# Side-chain replacements in a nanobody against a KTSC domain-containing protein

The target is a bacterial KTSC domain-containing protein.

Target sequence: MIVKFKGNSLGYSDLSEDQLYCVIGIEADHFRLLNDSGKPYLYPPEGFDIVDPREPEDWINQFGENGERYSYPGPLNQVGFFEDFFDRKHQQVSMFWRIVNRNLSKAA

Starting nanobody, numbered sequentially along the chain: QVQLQESGGGLVQAGGSLRLSCAASGRTSSLRAMGWFRQAPGKEREFVTAINWSDGSTNYADSVKGRFTISRDNAKNTAYLQMNSLKPEDTAVYYCAGLRNDGPLNYRFFLYWGQGTQVTVSS

This is the structural model for those sequences.
């Protein structure tokens, strides 16, 4: 899934207007993507146009009690994974970049 | 996960004061900010105030500036809301909210929520 950032009316200084971003996953209906600082942040979908709606085949879909969507590759789709990643836990940091590098090598 | 628990709500006369507390537990290292929202009957939930967890900077809705003060105690993982000069229009359920450290500093991005505490201001 590829999205385009509409512009800074929402005040996201770590994104560039009209820049395309690859959606790594969806958490509580928010897009997780690598921002201009290389951090895998969550953003509300209202700030983006969907340029390519095709979803990765390796995503596993889950839904919360209110229907909110969670979609990640299986290894990233664990409760607390990104909390551990931002706490710099070695296992989660290594797993995240392994998945990202695997996906980049497929696009090459 | 982070769990948030509010306390300190209640009934108070107009012109009075209340202090709300919000204790965070669980993976509190994932918090970038804590804040307060409120919802009056028949209205949408609205932003009241937030405090940045690392640098202590604050942000207030215009309707509460000068009357409400947010503070924090990082050792206790607790945010406080001091509400002074209360008005009947401040009557609402007050929700503590937590901003995750994996998103922009934007109040629309609060993903952790408390159960809410009732504040009632009688005229």
């Amino acid at each position: 899934m590829i999205v385009k950032f509409k512009g800074n009316s929402l005040g996201y200084s770590d994104l560039s207007e009209d820049q395309l971003y690859c959606v790594i996953g969806i958490e509580a209906d928010h897009f997780r993507l690598l921002n201009d600082s290389g951090k895998p942040y969550l953003y509300p979908p209202e700030g983006f146009d969907i340029v390519d709606p095709r979803e990765p085949e390796d995503w596993i879909n889950q839904f919360g009690e209110n229907g909110e969507r969670y979609s990640y590759p299986g290894p990233l789709n664990q409760v607390g994974f990104f909390e551990d990643f931002f706490d710099r836990k070695h296992q989660q940091v290594s797993m995240f970049w392994r998945i990202v590098n695997r996906n980049l090598s497929k696009a090459a | 996960q982070v769990q948030l628990q509010e306390s300190g709500g209640g009934l108070v006369q107009a012109g009075g004061s209340l202090r709300l507390s919000c204790a965070a537990s669980g993976r509190t290292s994932s918090l970038r900010a804590m804040g307060w929202f409120r919802q009056a009957p028949g209205k949408e939930r609205e932003f009241v105030t937030a405090i940045n967890w690392s640098d202590g900077s604050t942000n207030y809705a215009d309707s509460v500036k000068g009357r409400f003060t947010i503070s924090r105690d990082n050792a206790k993982n607790t945010a406080y809301l001091q509400m002074n000069s209360l008005k009947p229009e401040d009557t609402a359920v007050y929700y503590c909210a937590g901003l995750r450290n994996d998103g922009p500093l934007n109040y629309r991005f609060f993903l952790y929520w408390g159960q809410g505490t009732q504040v009632t201001v009688s005229s």

All structures here, and every verdict on whether a replacement strengthens, weakens or maintains binding, are computed rather than measured.

## Round 1: R32D

Replacing R32 in the binder's CDR1 with aspartate is predicted to destabilize the complex. The arginine only grazes target Y41, yet with aspartate the nanobody can no longer be placed reliably on the target. So light a contact does not explain the result, though reversing a charge may have effects beyond its immediate neighbors. The starting design remains the incumbent.

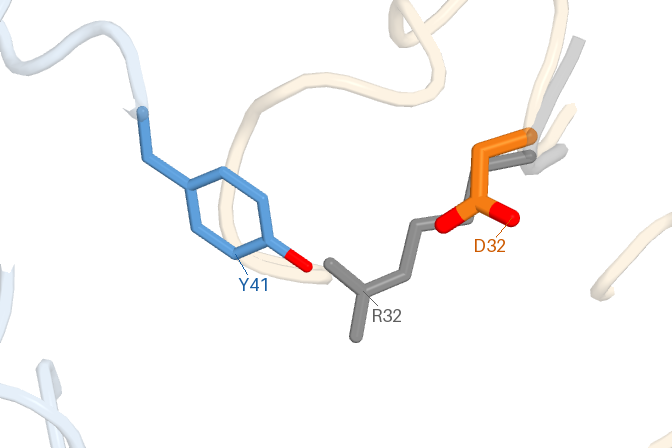
Binder R32D beside target Y41, with the old side chain in gray, the new one in orange and the target in blue. Throughout, dashed lines are the polar contacts of just the one model drawn; a bond that most other predictions lack is treated as absent in the text.

## Round 2: G103R and Y112F

Together, the CDR3 replacements G103R and Y112F are computed to be favorable. G103 brushes target Y41 and L42, whereas arginine supplies a side chain that rests against L42. Y112 makes marginal contact with target E83, and phenylalanine has no lasting partner. Elsewhere, binder R32 now lies against target Y41 and hydrogen bonds to it. A closer fit around Y41 and L42 may account for the gain, but neither replacement can be credited alone. Both are carried forward.

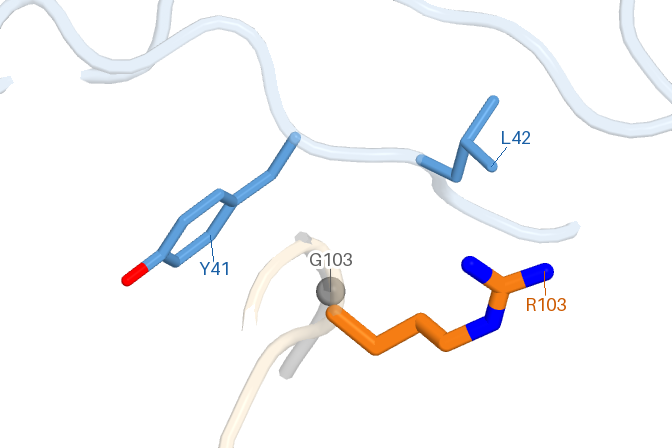
Binder G103R with target Y41 and L42.

## Round 3: D102L

D102L, in CDR3, is computed to be strongly unfavorable. D102 forms a salt bridge with target R32, sits against target F86 and shares a backbone-to-backbone hydrogen bond with target L42, although it also lies near the like charge of target E27. Leucine branches at the same carbon as aspartate but offers arginine no polar partner, which may be why no dependable binding mode emerges. The incumbent keeps D102.

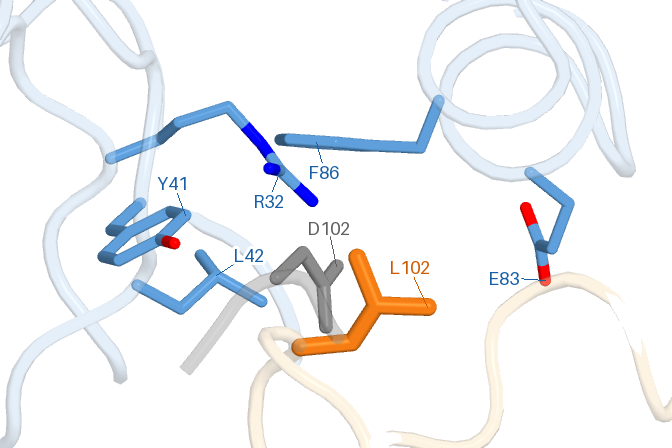
Binder D102L, laid onto the earlier design's pose, with target R32, Y41, L42, E83 and F86.

## Round 4: D102G

The replacement D102G is predicted to destabilize the complex greatly, and is dropped. The model settles on no clear arrangement of the two proteins. Glycine could in principle keep the backbone bond to target L42, but it has no side chain for target R32 or F86, and it may loosen the loop. Simply removing the negative charge near target E27 does not appear to repay those losses.

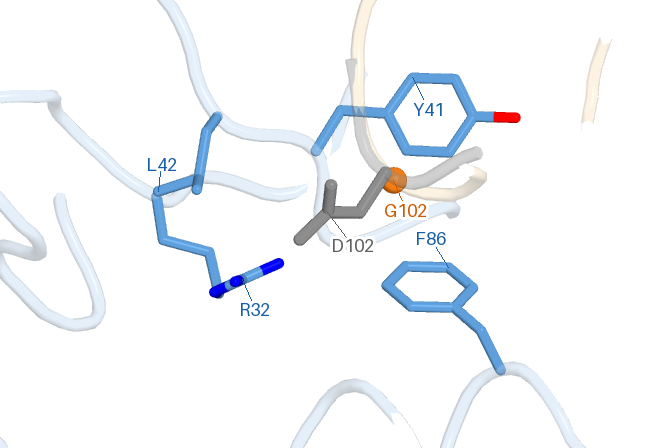
Binder D102G with target R32, Y41, L42 and F86.

## Round 5: F109D

F109D, in CDR3, is predicted to stabilize the complex. The phenylalanine leans on target Y12 and P44. Aspartate stays against Y12 and adds a hydrogen bond to it, while binder N106 also comes to rest on that tyrosine. Tyrosine presents a hydroxyl as well as a ring, so a carboxylate that accepts its hydrogen bond plausibly suits this spot better than a purely nonpolar group. D109 joins the incumbent.

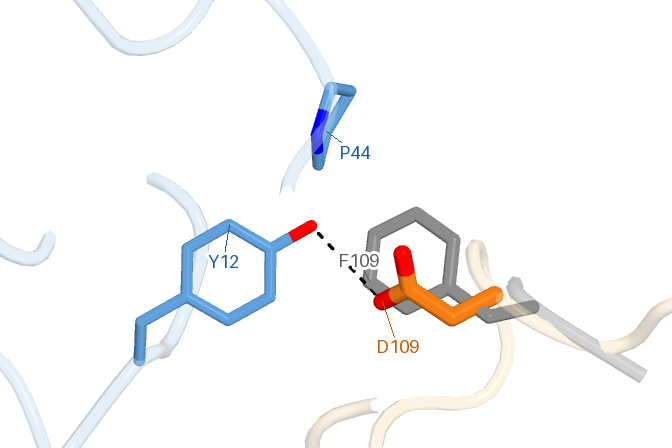
Binder F109D with target Y12 and P44.

## Round 6: R103V and R108K

The CDR3 pair R103V and R108K is computed to be unfavorable. Where R103 rests on target L42, the shorter valine only skims Y41 and L42. R108 hydrogen bonds to the backbone of target L10, but lysine finds no consistent contact despite its equal charge. Binder N106 also loses its bond to that backbone, and binder R100 loses a salt bridge with target E83. Either replacement could be responsible, and neither is kept.

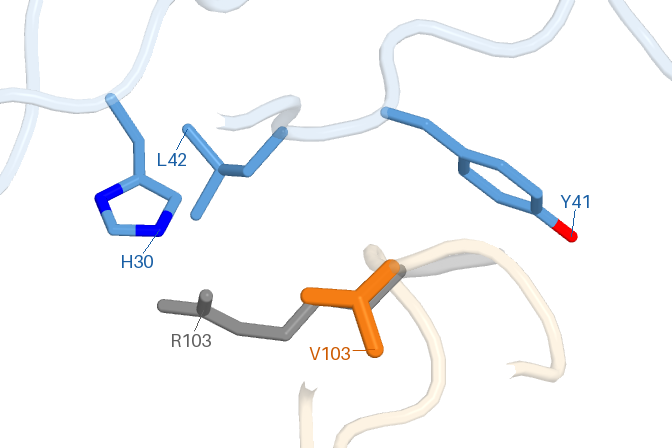
Binder R103V with target H30, Y41 and L42.

## Round 7: S29G and D109I

Combining S29G in CDR1 with D109I in CDR3 is predicted to destabilize the complex. Glycine gives up the serine's hydrogen bond to target D87, and isoleucine trades the aspartate's hold on target Y12 for nonpolar contact with target P44. Binder R103 gains a hydrogen bond to target H30, while binder R27 loses one to the backbone of target E83. The missing polar contacts probably outweigh the gains, though the cost cannot be divided between the replacements. The incumbent stands.

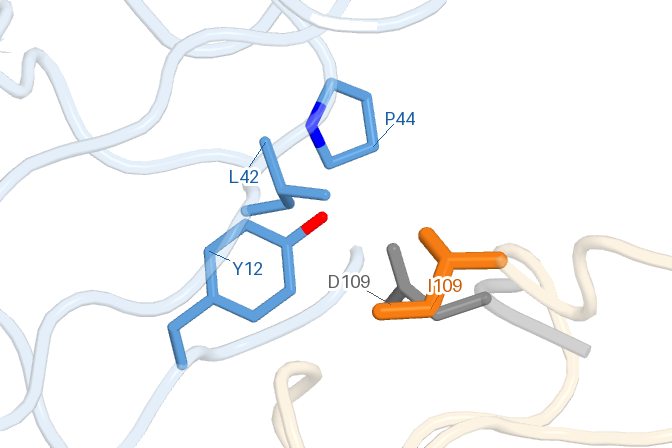
Binder D109I with target Y12, L42 and P44.

## Round 8: D102E

D102E is computed to be highly unfavorable. Glutamate preserves the charge that pairs with target R32, yet the variant's position on the target becomes uncertain. Charge alone therefore seems insufficient: an extra methylene may make the salt bridge harder to reconcile with the backbone bond to target L42. Aspartate stays.

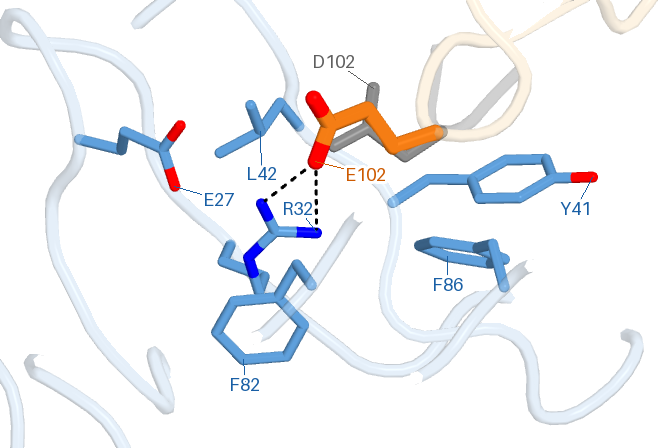
Binder D102E with target E27, R32, Y41, L42, F82 and F86.

## Round 9: S29Y and R108M

Made together, S29Y in CDR1 and R108M in CDR3 are predicted to destabilize the complex severely. In the incumbent, S29 hydrogen bonds to target D87 and R108 to the backbone of target L10. Tyrosine carries its hydroxyl much farther out than serine, and methionine's side chain cannot donate a hydrogen bond. Both contacts may thus be at risk, but the variant yields no trustworthy structure in which to check. The pair is discarded.

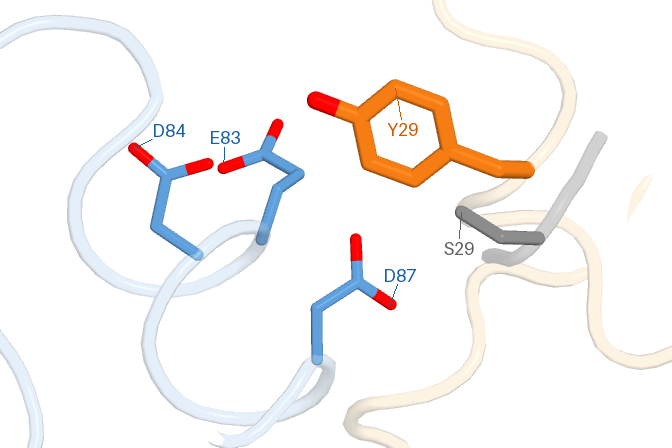
Binder S29Y with target E83, D84 and D87.

## Round 10: D102P

Introducing proline through D102P is computed to be very unfavorable, so the incumbent is unchanged. No convincing placement of the binder is found. Proline has no charge to offer target R32. It also restricts the backbone and lacks an amide hydrogen, either of which could disturb the main-chain pairing with target L42.

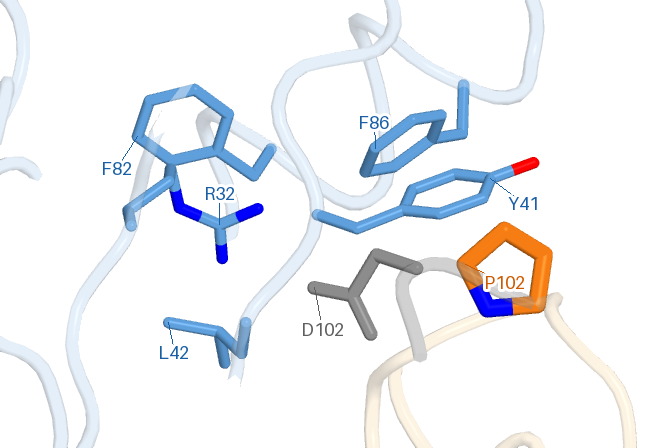
Binder D102P with target R32, Y41, L42, F82 and F86.

## Round 11: R103Q

R103Q is predicted to stabilize the complex greatly. Its own contacts do not show why, since arginine rests on target L42 and glutamine merely grazes Y41 and L42.

The gains appear nearby: binder D102 now presses against target L42, and binder D109 meets target H30 and hydrogen bonds to it. Meanwhile, binder R32 loses its hydrogen bond and close fit with target Y41, and binder R100 loses its salt bridge with target E83. A smaller, neutral, polar residue may let the rest of CDR3 seat more comfortably. Q103 enters the incumbent, alongside D109 and F112.

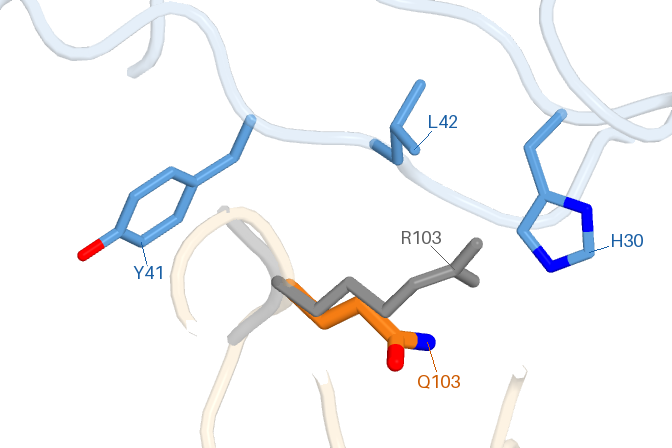
Binder R103Q with target H30, Y41 and L42.

## Round 12: R27F

In CDR1, R27F is computed to be strongly unfavorable. R27 lies along target E83 and D84, hydrogen bonds to the E83 backbone and forms salt bridges with D84 and D87, at the price of being close to target K89. Phenylalanine instead settles against target V79, G80 and E83, and binder D109 loses its snug fit with target H30. The ring finds a surface, but apparently cannot make up for a positive charge facing this acidic helix. R27 is retained.

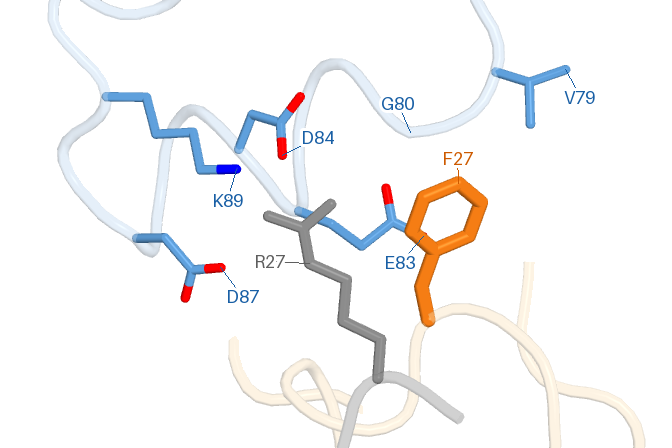
Binder R27F with target V79, G80, E83, D84, D87 and K89.

## Round 13: N101D and D102E

The adjacent CDR3 replacements N101D and D102E are predicted to destabilize the complex by a wide margin. N101 has only faint contact with target Y41 and F86, whereas aspartate puts a negative charge near target D87. E102 keeps the salt bridge to target R32, the backbone bond to L42 and the contact with F86, but now lies near target E83 as well as E27. Binder R100 regains its salt bridge with E83. Repulsion among the acids is a plausible cause, to which both replacements may contribute. Neither is adopted.

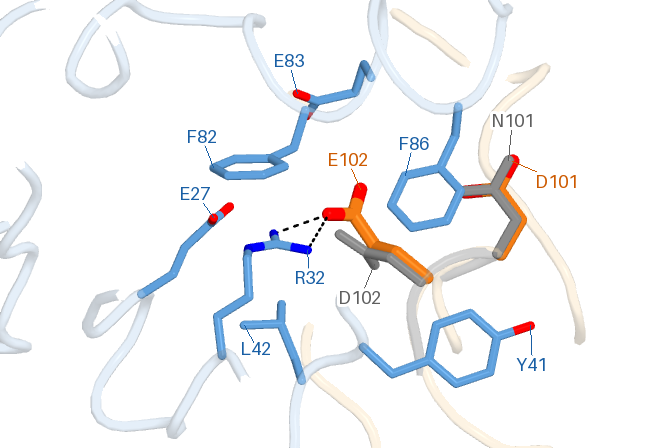
Binder D102E and N101D with target E27, R32, Y41, L42, F82, E83 and F86.

## Round 14: R27V and L111V

Pairing R27V in CDR1 with L111V in CDR3 is computed to be highly unfavorable. The binding mode becomes unclear, so only the old contacts offer clues. Valine cannot reproduce the salt bridges from R27 to target D84 and D87, and at position 111 it may fall short of target H30, which the leucine touches. Round 12 makes the loss of arginine a likely contributor, but L111V is not tested alone. The incumbent keeps both original residues.

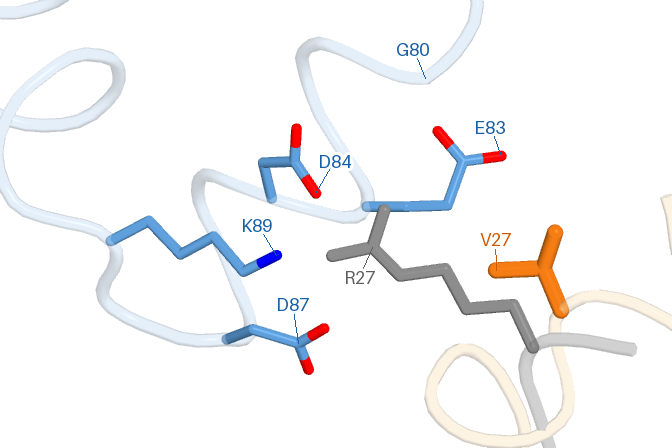
Binder R27V with target G80, E83, D84, D87 and K89.

## Round 15: D102S

D102S is predicted to destabilize the complex. Serine preserves the backbone bond to target L42 and the contact with F86, but offers target R32 a hydrogen bond in place of a salt bridge and no longer nestles against L42. Binder R27 loses its bond to the backbone of target E83, although binder R100 is relieved of its closeness to target R32. The penalty is milder than those seen here on earlier incumbents, perhaps because a small polar side chain partly imitates aspartate. D102 remains.

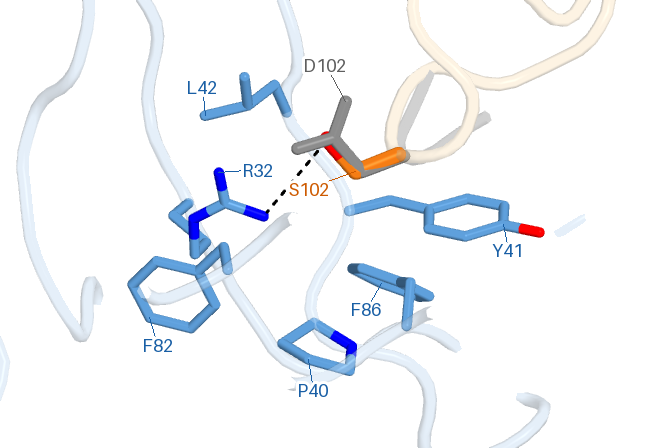
Binder D102S with target R32, P40, Y41, L42, F82 and F86.

## Round 16: Q103V

The replacement Q103V is computed to be very unfavorable. Both side chains only skim target Y41 and L42, so direct contact does not distinguish them. Elsewhere, binder D102 eases away from target L42 and binder D109 loses its hydrogen bond to target H30, undoing gains from round 11. Binder R27 also stops lying against target D84. Valine branches next to the backbone and may favor a different loop shape. The incumbent keeps glutamine.

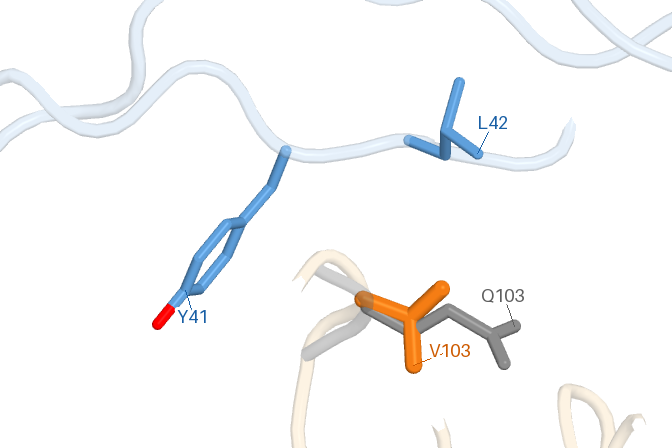
Binder Q103V with target Y41 and L42.

## Round 17: D102E

Tried on the incumbent that carries Q103, D102E is predicted to destabilize the complex greatly. This time the contacts can be inspected, and glutamate retains those with target R32, L42 and F86. Its nearby like charge is now target E83 instead of E27. Binder R100 gains a salt bridge with E83, while binder R27 loses its bond to that residue's backbone. These shifts hardly explain so large a penalty, but they are compatible with a longer side chain fitting less well. The replacement is not kept.

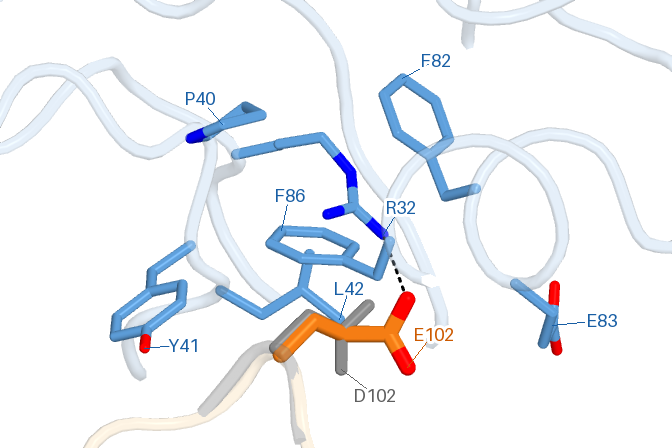
Binder D102E with target R32, P40, Y41, L42, F82, E83 and F86.

## The final design

The best design overall is the incumbent from round 11, which differs from the start by G103Q, F109D and Y112F. Together these are computed to be strongly favorable, and the interface is predicted with confidence.

Final sequence: QVQLQESGGGLVQAGGSLRLSCAASGRTSSLRAMGWFRQAPGKEREFVTAINWSDGSTNYADSVKGRFTISRDNAKNTAYLQMNSLKPEDTAVYYCAGLRNDQPLNYRDFLFWGQGTQVTVSS

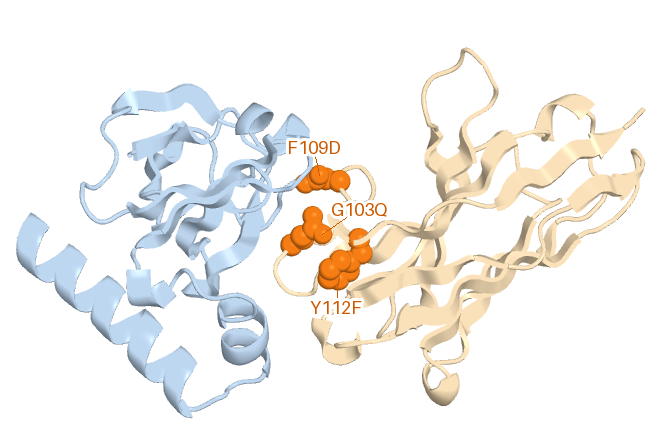
The whole final complex, with the target in pale blue, the binder in pale orange and side chains that differ from the start as orange spheres.

## What this target wants from a binder

In CDR1, the predictions favor positive charge and hydrogen bond donors facing the target's acidic helix. Binder R27 engages target E83, D84 and D87, and an aromatic ring is a poor substitute. The small hydroxyl side chain of binder S29 also reaches D87, though its value is tested only in pairs.

In CDR3, they favor aspartate at position 102, where a short acid pairs with target R32, touches L42 and F86, and allows a backbone bond to L42. Serine carries a cost, and leucine, glycine, proline and even glutamate carry large ones. Glutamine is preferred to arginine or valine at 103, apparently through its effect on other residues. At 109, aspartate is preferred to phenylalanine, plausibly because it can hydrogen bond to target Y12 or, in the final design, H30.

The remaining modelled contacts join binder R100 to target E27, binder P104 to target Y12 and Y43, binder N106 to target L10 and Y12, and binder L111 to target H30. None of these binder positions is varied alone, nor is 108 or 112, so their ideal side chains remain open.

Overall, the predictions favor keeping R27, D102, Q103 and D109 in the binder. They argue against swapping its charged contacts for nonpolar ones, against aspartate at binder position 32 and, more tentatively, against bringing more acid close to target E83 and D87.